# Fitting a nanobody to the helix and loop of ThiS

This site on ThiS, a sulfur carrier protein from Shewanella, poses a problem of mixed chemistry. Nonpolar side chains on a helix lie between a strand and a loop bearing an aspartate. A binder must cover the greasy surface while compensating nearby polar groups for any water they lose.

Target sequence: MPQIDSHSQITLQLNGVEQIVRANLNLAELLILCDLPTQSVAIVVNDSVVPRSRWMHAVCQADDNITVFSAVAGG

Starting nanobody: EVQLVESGGGLVQAGGSLRLFCAASGFTFSNYYFAWLRQAPGKRREWVAYINKSGRTLYADSVRDRFTISRDNAKNTVSLQMNSLKPEDTAIYFCAAASLPPLLLLSDDEVYDHWGQGTQVTVSS

Folding the sequences together gives this model.
């Protein structure tokens, strides 16, 4: 049986801090893993806003620069 | 001292269910993150389920929709409900606790501050 790479790891920046996380981790999972709020926050990846509707489909990539910050939003 | 004590393991037929418990003592339970990990014979230890301080959960793909991790801060317990069990779920299951929020490698032993001794789960066909 071929080896599965589901346990591979990547390095990224989260709010200015280097993190090592599993490959294939999406933004919604990243918030859960790091215990970050999922309501009233915005996420910017590499200077581009990622809408909440795309978080479950936005897979983290090596060397991504991710900022999570408070937003005055209804939800 | 700090203790994590697992229970609920045993022998079960494929398709059956088990519920594991992890009783914690010696630290402020609500300040910790918890995970279940498992180690099958001849395999590396792998992460199974994770629950953060706010009760939000994450699962390995192999167990998603079959296993449910939960925590009870009033009773200082973590549970793992395991449904639709398969022979490949056979392993020693460990409860683990971490005090720091970023669990960079959920399977990395060094990210967890405290470990239980493990409970055997055996699923026969």
């Amino acid at each position: 049986m071929p080896q599965i790479d589901s346990h591979s790891q990547i390095t990224l920046q989260l709010n200015g801090v280097e993190q090592i996380v599993r490959a294939n981790l999406n933004l919604a999972e990243l918030l859960i893993l790091c215990d970050l709020p999922t309501q009233s926050v915005a996420i910017v990846v590499n200077d581009s806003v990622v809408p909440r509707s795309r978080w479950m489909h936005a897979v983290c990539q090596a060397d991504d620069n991710i900022t999570v910050f408070s937003a005055v939003a209804g939800g | 001292e700090v203790q994590l004590v697992e229970s609920g393991g045993g022998l079960v037929q494929a398709g059956g269910s088990l519920r594991l418990f992890c009783a914690a003592s010696g630290f402020t339970f609500s300040n910790y993150y918890f995970a279940w990990l498992r180690q099958a014979p001849g395999k590396r230890r792998e992460w199974v389920a994770y629950i953060n301080k706010s009760g939000r959960t994450l699962y390995a793909d192999s167990v998603r929709d079959r296993f449910t991790i939960s925590r009870d801060n009033a009773k200082n317990t973590v549970s793992l409900q395991m449904n639709s069990l398969k022979p490949e779920d056979t392993a020693i299951y460990f409860c683990a606790a971490a005090s720091l929020p970023p669990l960079l490698l959920l399977s990395d032993d060094e990210v967890y501050d405290h470990w239980g001794q493990g409970t055997q789960v055996t699923v026969s066909s």

All structures and outcomes here are computed, with nothing measured at the bench. Numbering runs sequentially along each chain and follows no antibody scheme.

Initially, binder Y50, L58 and L106 cover target L33 on the helix, while binder Y33, N52 and S54 hydrogen-bond to target D35 in the loop. Each step alters the parent sequence, meaning the best design so far, and only improvements are carried forward.

## 1. N52→H and P101→M

Binder N52, in CDR2, hydrogen-bonds to target D35 and the I32 backbone, while P101, in CDR3, grazes target L33 and C34. What these swaps do to predicted binding is reduce it sharply. The variant cannot be placed reliably, and either larger side chain might crowd the helix.

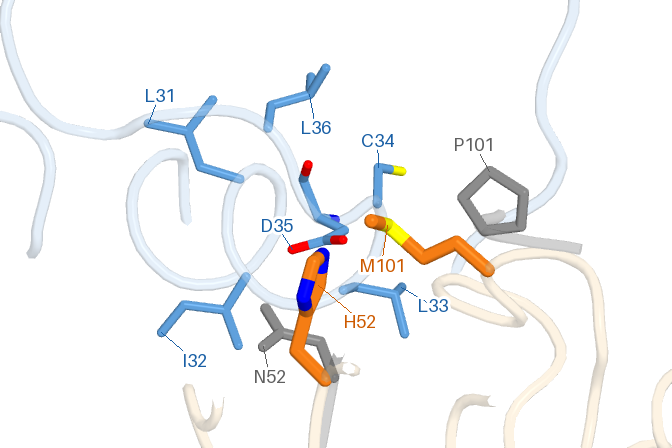
P101→M and N52→H overlaid on the parent's pose near target I32 to D35, with old side chains gray, new ones orange and target residues blue. Here and below, any dashes link polar atoms that lie close in one sampled model; the description keeps to bonds found in a majority of the models.

## 2. L103→K

Binder L103, in CDR3, only brushes target L33. In modelled binding, lysine leaves the nanobody about on par with the parent sequence, so it is not kept. K103 rests against target Q19, perhaps using its hydrocarbon stem while its charge stays in water.

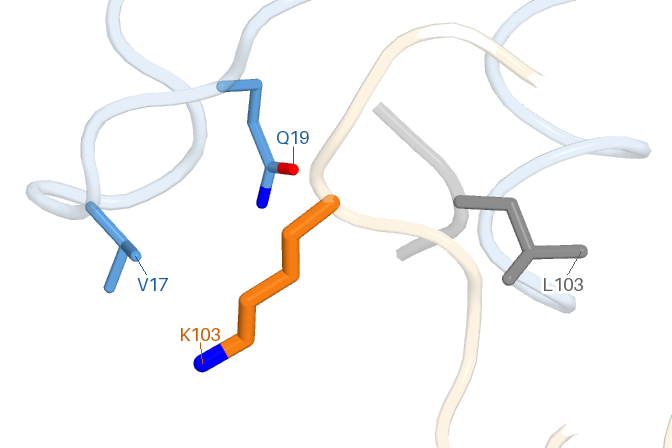
L103→K near target V17 and Q19, with the old binder overlaid on the new pose.

## 3. L58→D and L104→I

Binder L58, in CDR2, covers target E29, I32 and L33, and L104 meets target Q19 and I20 on the strand. The predicted direction for binding is downward. No dependable pose emerges. Aspartate plausibly suffers beside target E29, though the isoleucine may also contribute.

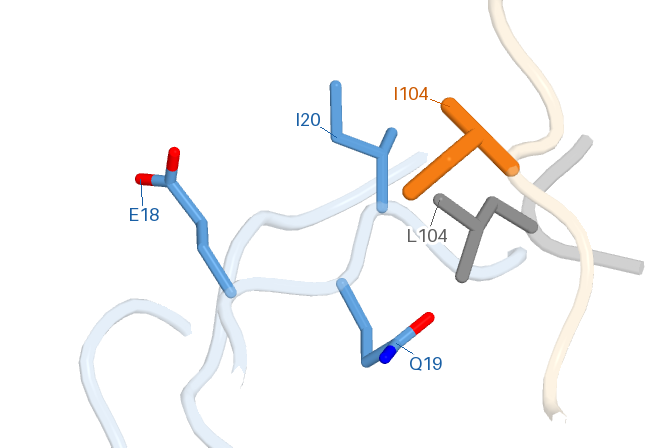
L104→I beside target E18, Q19 and I20.

## 4. L103→Q and L104→G

Binder L103 skims target L33, and L104 lies against target Q19 and I20. The pair's computed effect is to weaken binding relative to the parent sequence. The new contacts are uncertain, but removing both leucines probably costs CDR3 useful nonpolar surface.

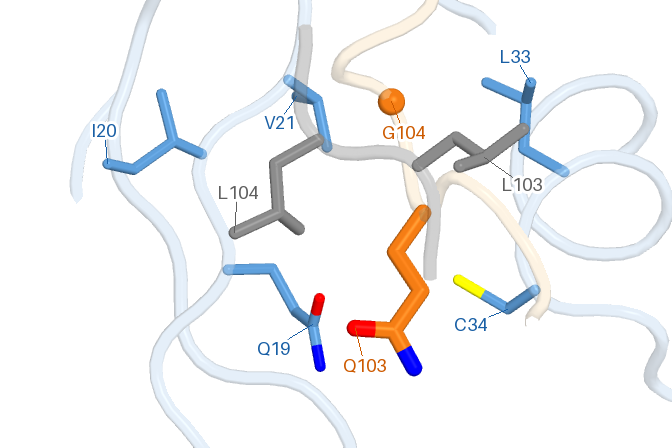
L104→G and L103→Q near target Q19, I20 and L33.

## 5. L105→G

Binder L105 makes only glancing contact with target I20. Glycine is predicted to make the binder superior to the parent sequence, and it is carried forward. G105 just reaches target R22, while binder L103 gains contact with target C34. Glycine permits backbone angles that leucine disfavors, which may let CDR3 settle closer.

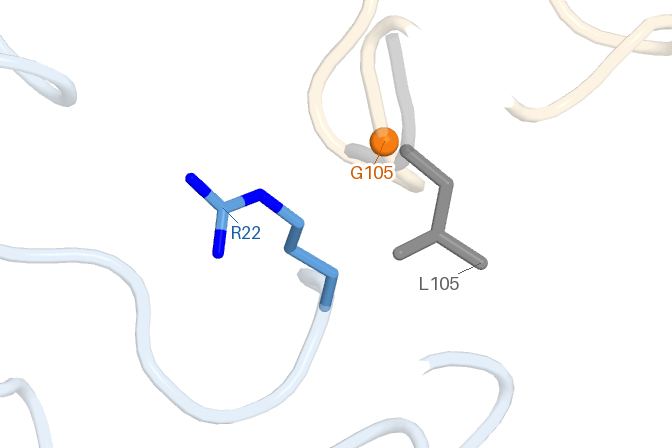
L105→G near target R22, with the old binder overlaid on the new pose.

## 6. R56→K and L103→D

Binder R56 now forms a salt bridge with target D35 and hydrogen-bonds to T38 and the L36 backbone. Binder L103 nestles among target V21, L33 and C34, its backbone bonded to that of R22. Predicted binding heads steeply downward. No clear pose results; burying a carboxylate is a likely cost, but lysine could also disrupt arginine's bonds.

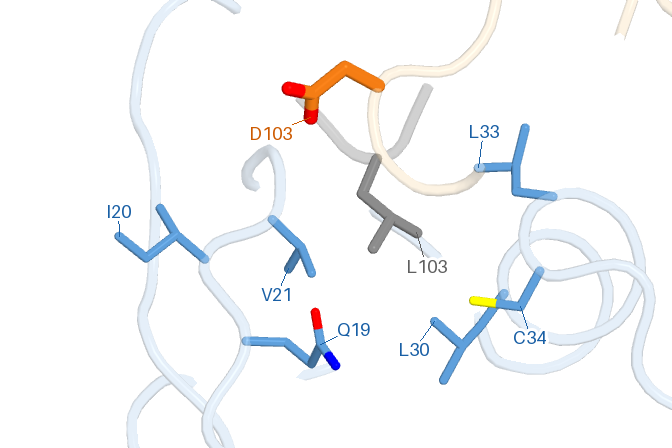
L103→D overlaid on the parent's pose near target V21, L33 and C34.

## 7. Y50→R

Binder Y50, in CDR2, lies across target I32 and L33 and hydrogen-bonds to the L33 backbone. What arginine does to expected binding is cut it severely. Although the variant's placement is unresolved, a flexible, charged chain seems a poor substitute for a ring over nonpolar residues.

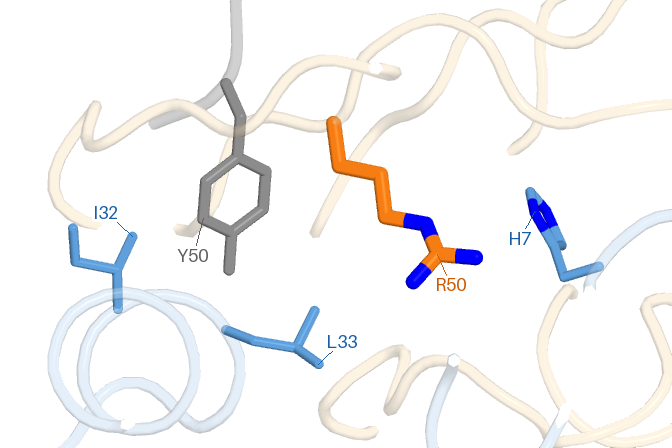
Y50→R near target H7, I32 and L33.

## 8. L58→D and L104→P

Binder L58 contacts target E29, I32 and L33, while L104 now meets target Q9 and I20. In predicted binding, the variant is far inferior to the parent sequence. Its contacts cannot be assigned. Aspartate again may repel target E29, and proline could distort CDR3.

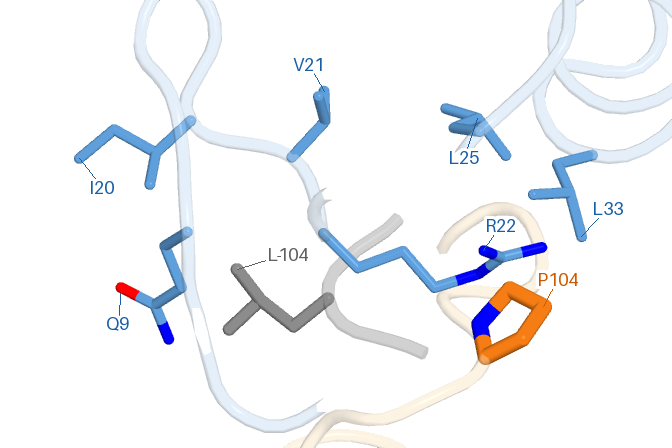
L104→P overlaid on the parent's pose near target Q9, I20 and V21.

## 9. Y50→N and S54→G

Binder Y50 covers target I32 and L33, and S54 hydrogen-bonds to target D35. The computed direction for binding is sharply downward. With no trustworthy pose, the cause is uncertain, though losing the ring would fit step 7.

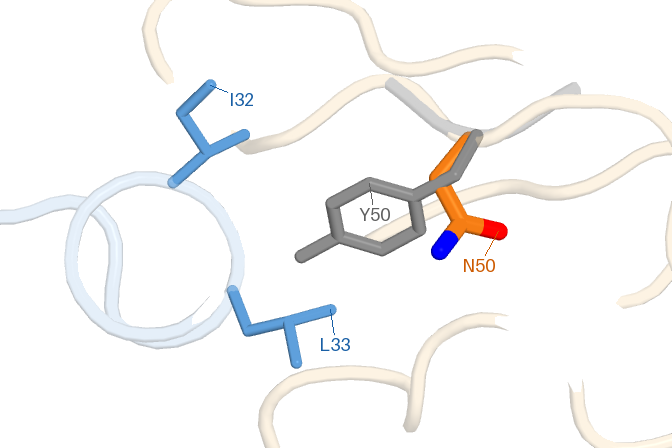
Y50→N overlaid on the parent's pose beside target I32 and L33.

## 10. T57→R and L103→I

Binder T57 grazes target I32, while L103 sits among target V21, L33 and C34. Together these swaps reduce predicted binding. R57 stays peripheral; I103 keeps the backbone bond to target R22 but trades C34 for Q19. Isoleucine branches nearer the backbone and may fit less well, although arginine's share is unknown.

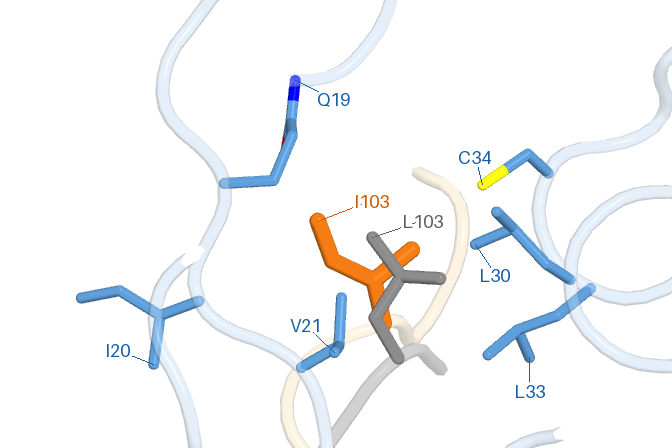
L103→I among target Q19, V21, L33 and C34.

## 11. K53→S

Binder K53, in CDR2, scarcely reaches target D35. Serine is expected to make the binder inferior to the parent sequence. S53 nevertheless gains a hydrogen bond to D35, so the contacts do not explain the result. Lysine's longer-range attraction to the carboxylate may matter more.

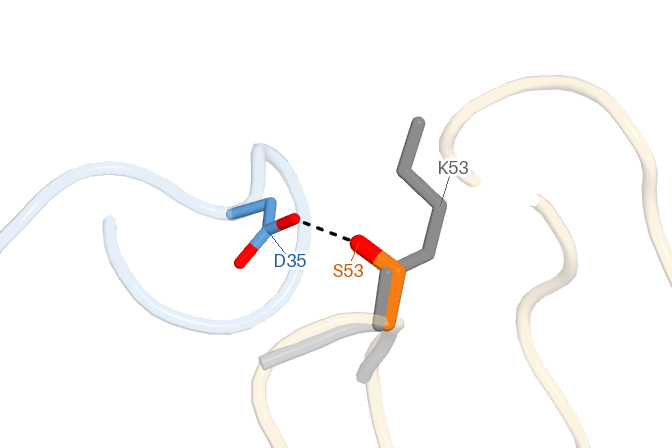
K53→S beside target D35.

## 12. R56→Q and E110→D

Binder R56 bonds with target D35, T38 and the L36 backbone, whereas E110, in CDR3, has no lasting contact. Predicted binding moves upward, and both swaps are kept. Q56 leans on target I32 and retains the T38 bond, binder S54 adds a backbone hydrogen bond to target D35, and D110 still lacks a steady partner. Glutamine may help CDR2 seat itself, but neither swap is tested alone.

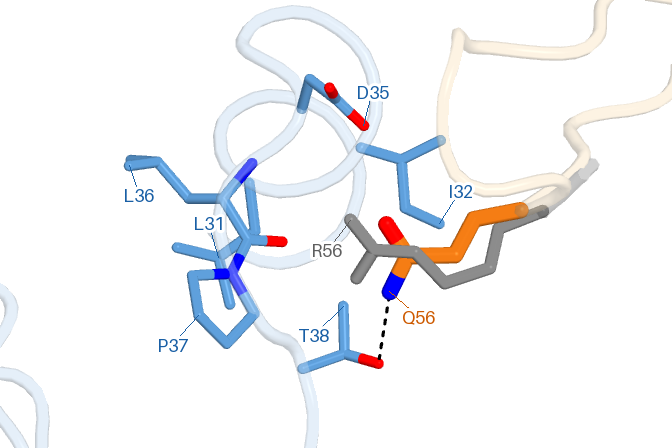
R56→Q near target I32, D35 and T38.

## 13. Y33→R and Y50→F

Binder Y33, in CDR1, rests against target D35, and Y50 covers target I32 and L33 while bonding to the L33 backbone. What the pair does to modelled binding is improve it, so both join the parent sequence.

R33 forms a salt bridge with target D35, and F50 keeps the nonpolar contacts without the hydrogen bond. Target D35 gains a bond to the backbone of binder K53 and loses those to N52 and S54. Charge pairing plausibly outweighs these losses, though the credit cannot be divided.

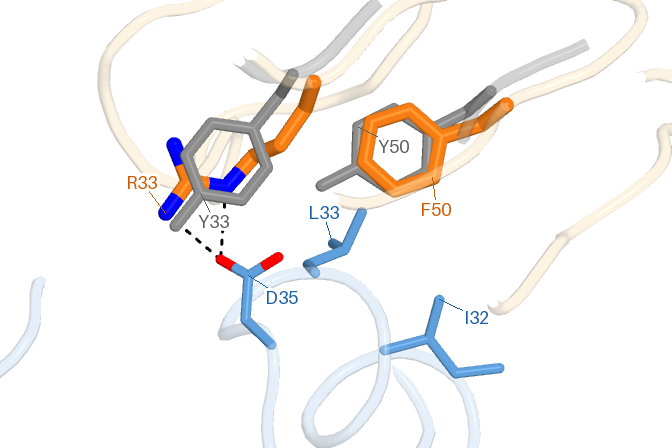
Y50→F and Y33→R beside target I32, L33 and D35.

## 14. R33→Y and T57→A

Binder R33 pairs with target D35, and T57 brushes target I32. In computed binding, this variant falls below the parent sequence. Y33 touches D35 without a salt bridge, the bonds from binder N52 and S54 return, and A57 remains marginal. This suggests that arginine matters, though alanine confounds the comparison.

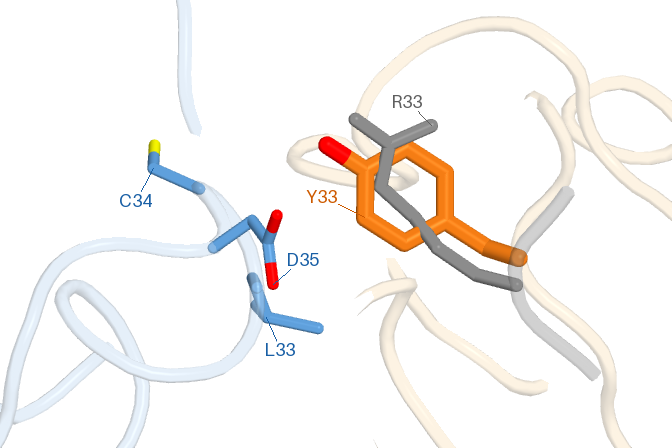
R33→Y near target L33, C34 and D35.

## 15. N52→H and L58→Y

Binder N52 touches target I32 and D35 and bonds to the I32 backbone, while L58 covers target E29, I32 and L33. The predicted trend in binding is steeply downward. No credible arrangement emerges, and either ring might be too bulky against the helix.

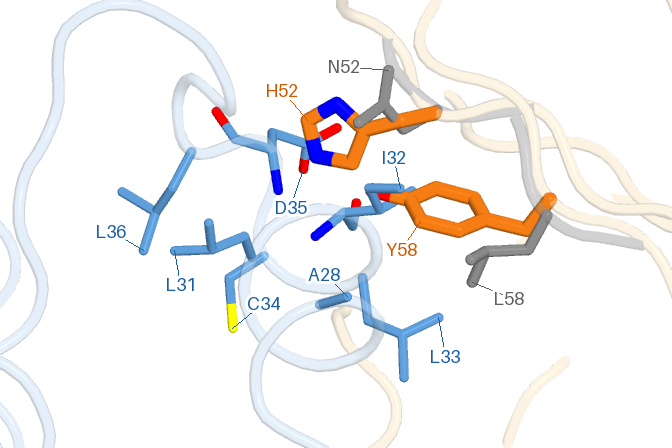
L58→Y and N52→H overlaid on the parent's pose near target I32, L33 and D35.

## 16. Q56→W

Binder Q56 contacts target I32 and hydrogen-bonds to T38. Tryptophan's predicted effect is to reduce binding. W56 lies against both target residues but loses the hydrogen bond, suggesting that extra bulk cannot replace a well-placed polar group here.

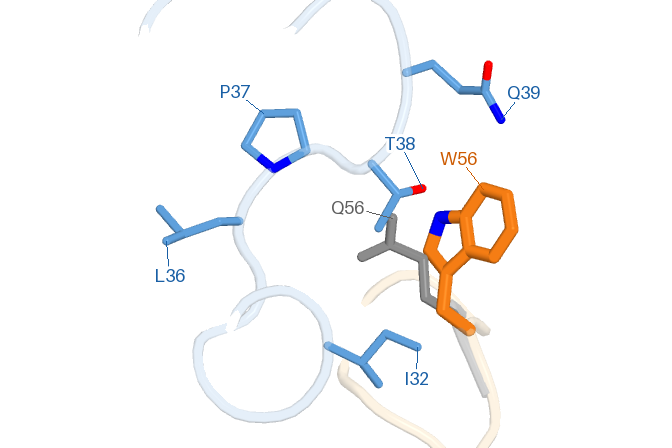
Q56→W near target I32, P37 and T38.

## 17. T57→E

Binder T57 has only a light touch on target I32. Glutamate leaves expected binding roughly level with the parent sequence and is not adopted. E57 is equally peripheral, so its charge probably stays solvated.

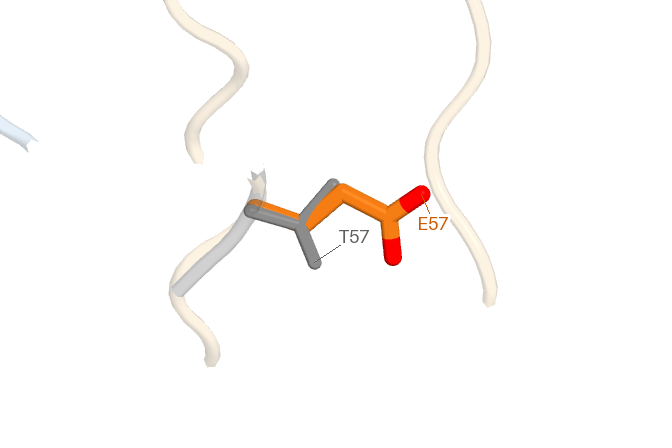
T57→E, with no target residue close enough to be drawn.

## 18. N52→R and L103→F

Binder N52 bonds to the target I32 backbone, and L103 fits among target Q19, V21, L33 and C34. Modelled binding turns sharply downward. The variant has no reliable pose; both swaps enlarge residues that appear closely fitted, so either could clash.

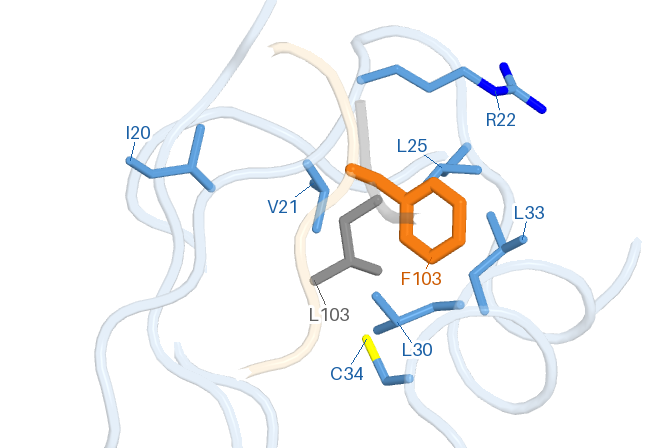
L103→F near target V21, L33 and C34.

## 19. F50→L and P101→V

Binder F50 spans target I32 and L33, and P101 now rests on target C34. What these swaps do to predicted binding is lower it greatly. L50 loses target I32 and binder P102 loses target L33, although V101 retains target C34 and binder R33 gains a bond to the target L33 backbone. Losing the ring's breadth or proline's rigidity could be responsible.

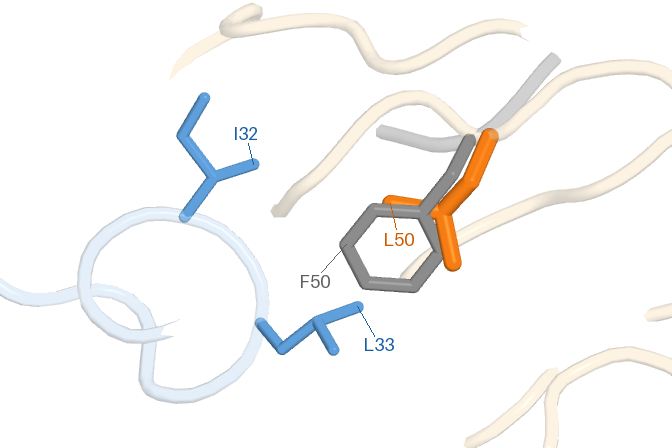
F50→L beside target I32 and L33.

## What this target wants

The best design is the one from step 13, carrying Y33→R, Y50→F, R56→Q, L105→G and E110→D. Its predicted binding ranks far above that of the start, and its interface is modelled with confidence.

Final sequence: EVQLVESGGGLVQAGGSLRLFCAASGFTFSNYRFAWLRQAPGKRREWVAFINKSGQTLYADSVRDRFTISRDNAKNTVSLQMNSLKPEDTAIYFCAAASLPPLLGLSDDDVYDHWGQGTQVTVSS

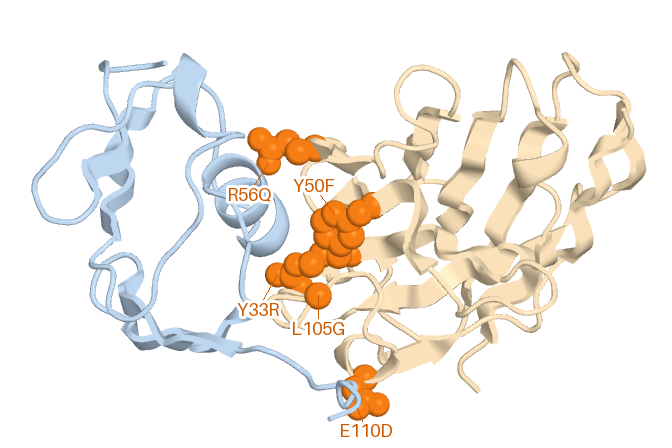
The final complex, with the target pale blue, the binder pale orange and side chains that differ from the start as orange spheres.

Over target I32 and L33, the predictions favor an aromatic ring at binder position 50 and leucine at 58, with compact N52 bonding to the helix backbone. In CDR3, they favor leucines at 103 and 104 against the target strand, with glycine at 105. Binder P101, P102 and L106 complete the cover over target L33 and C34.

Along the target loop, the predictions favor positive side chains at binder positions 33 and 53 near target D35, and a hydrogen-bonding residue such as glutamine at 56 for target T38. Binder position 57 appears more permissive.

They disfavor arginine at binder position 50, serine at 53 and tryptophan at 56. Aspartate at 58 or 103 and larger residues at 52 also look worth avoiding, though that evidence comes only from paired swaps.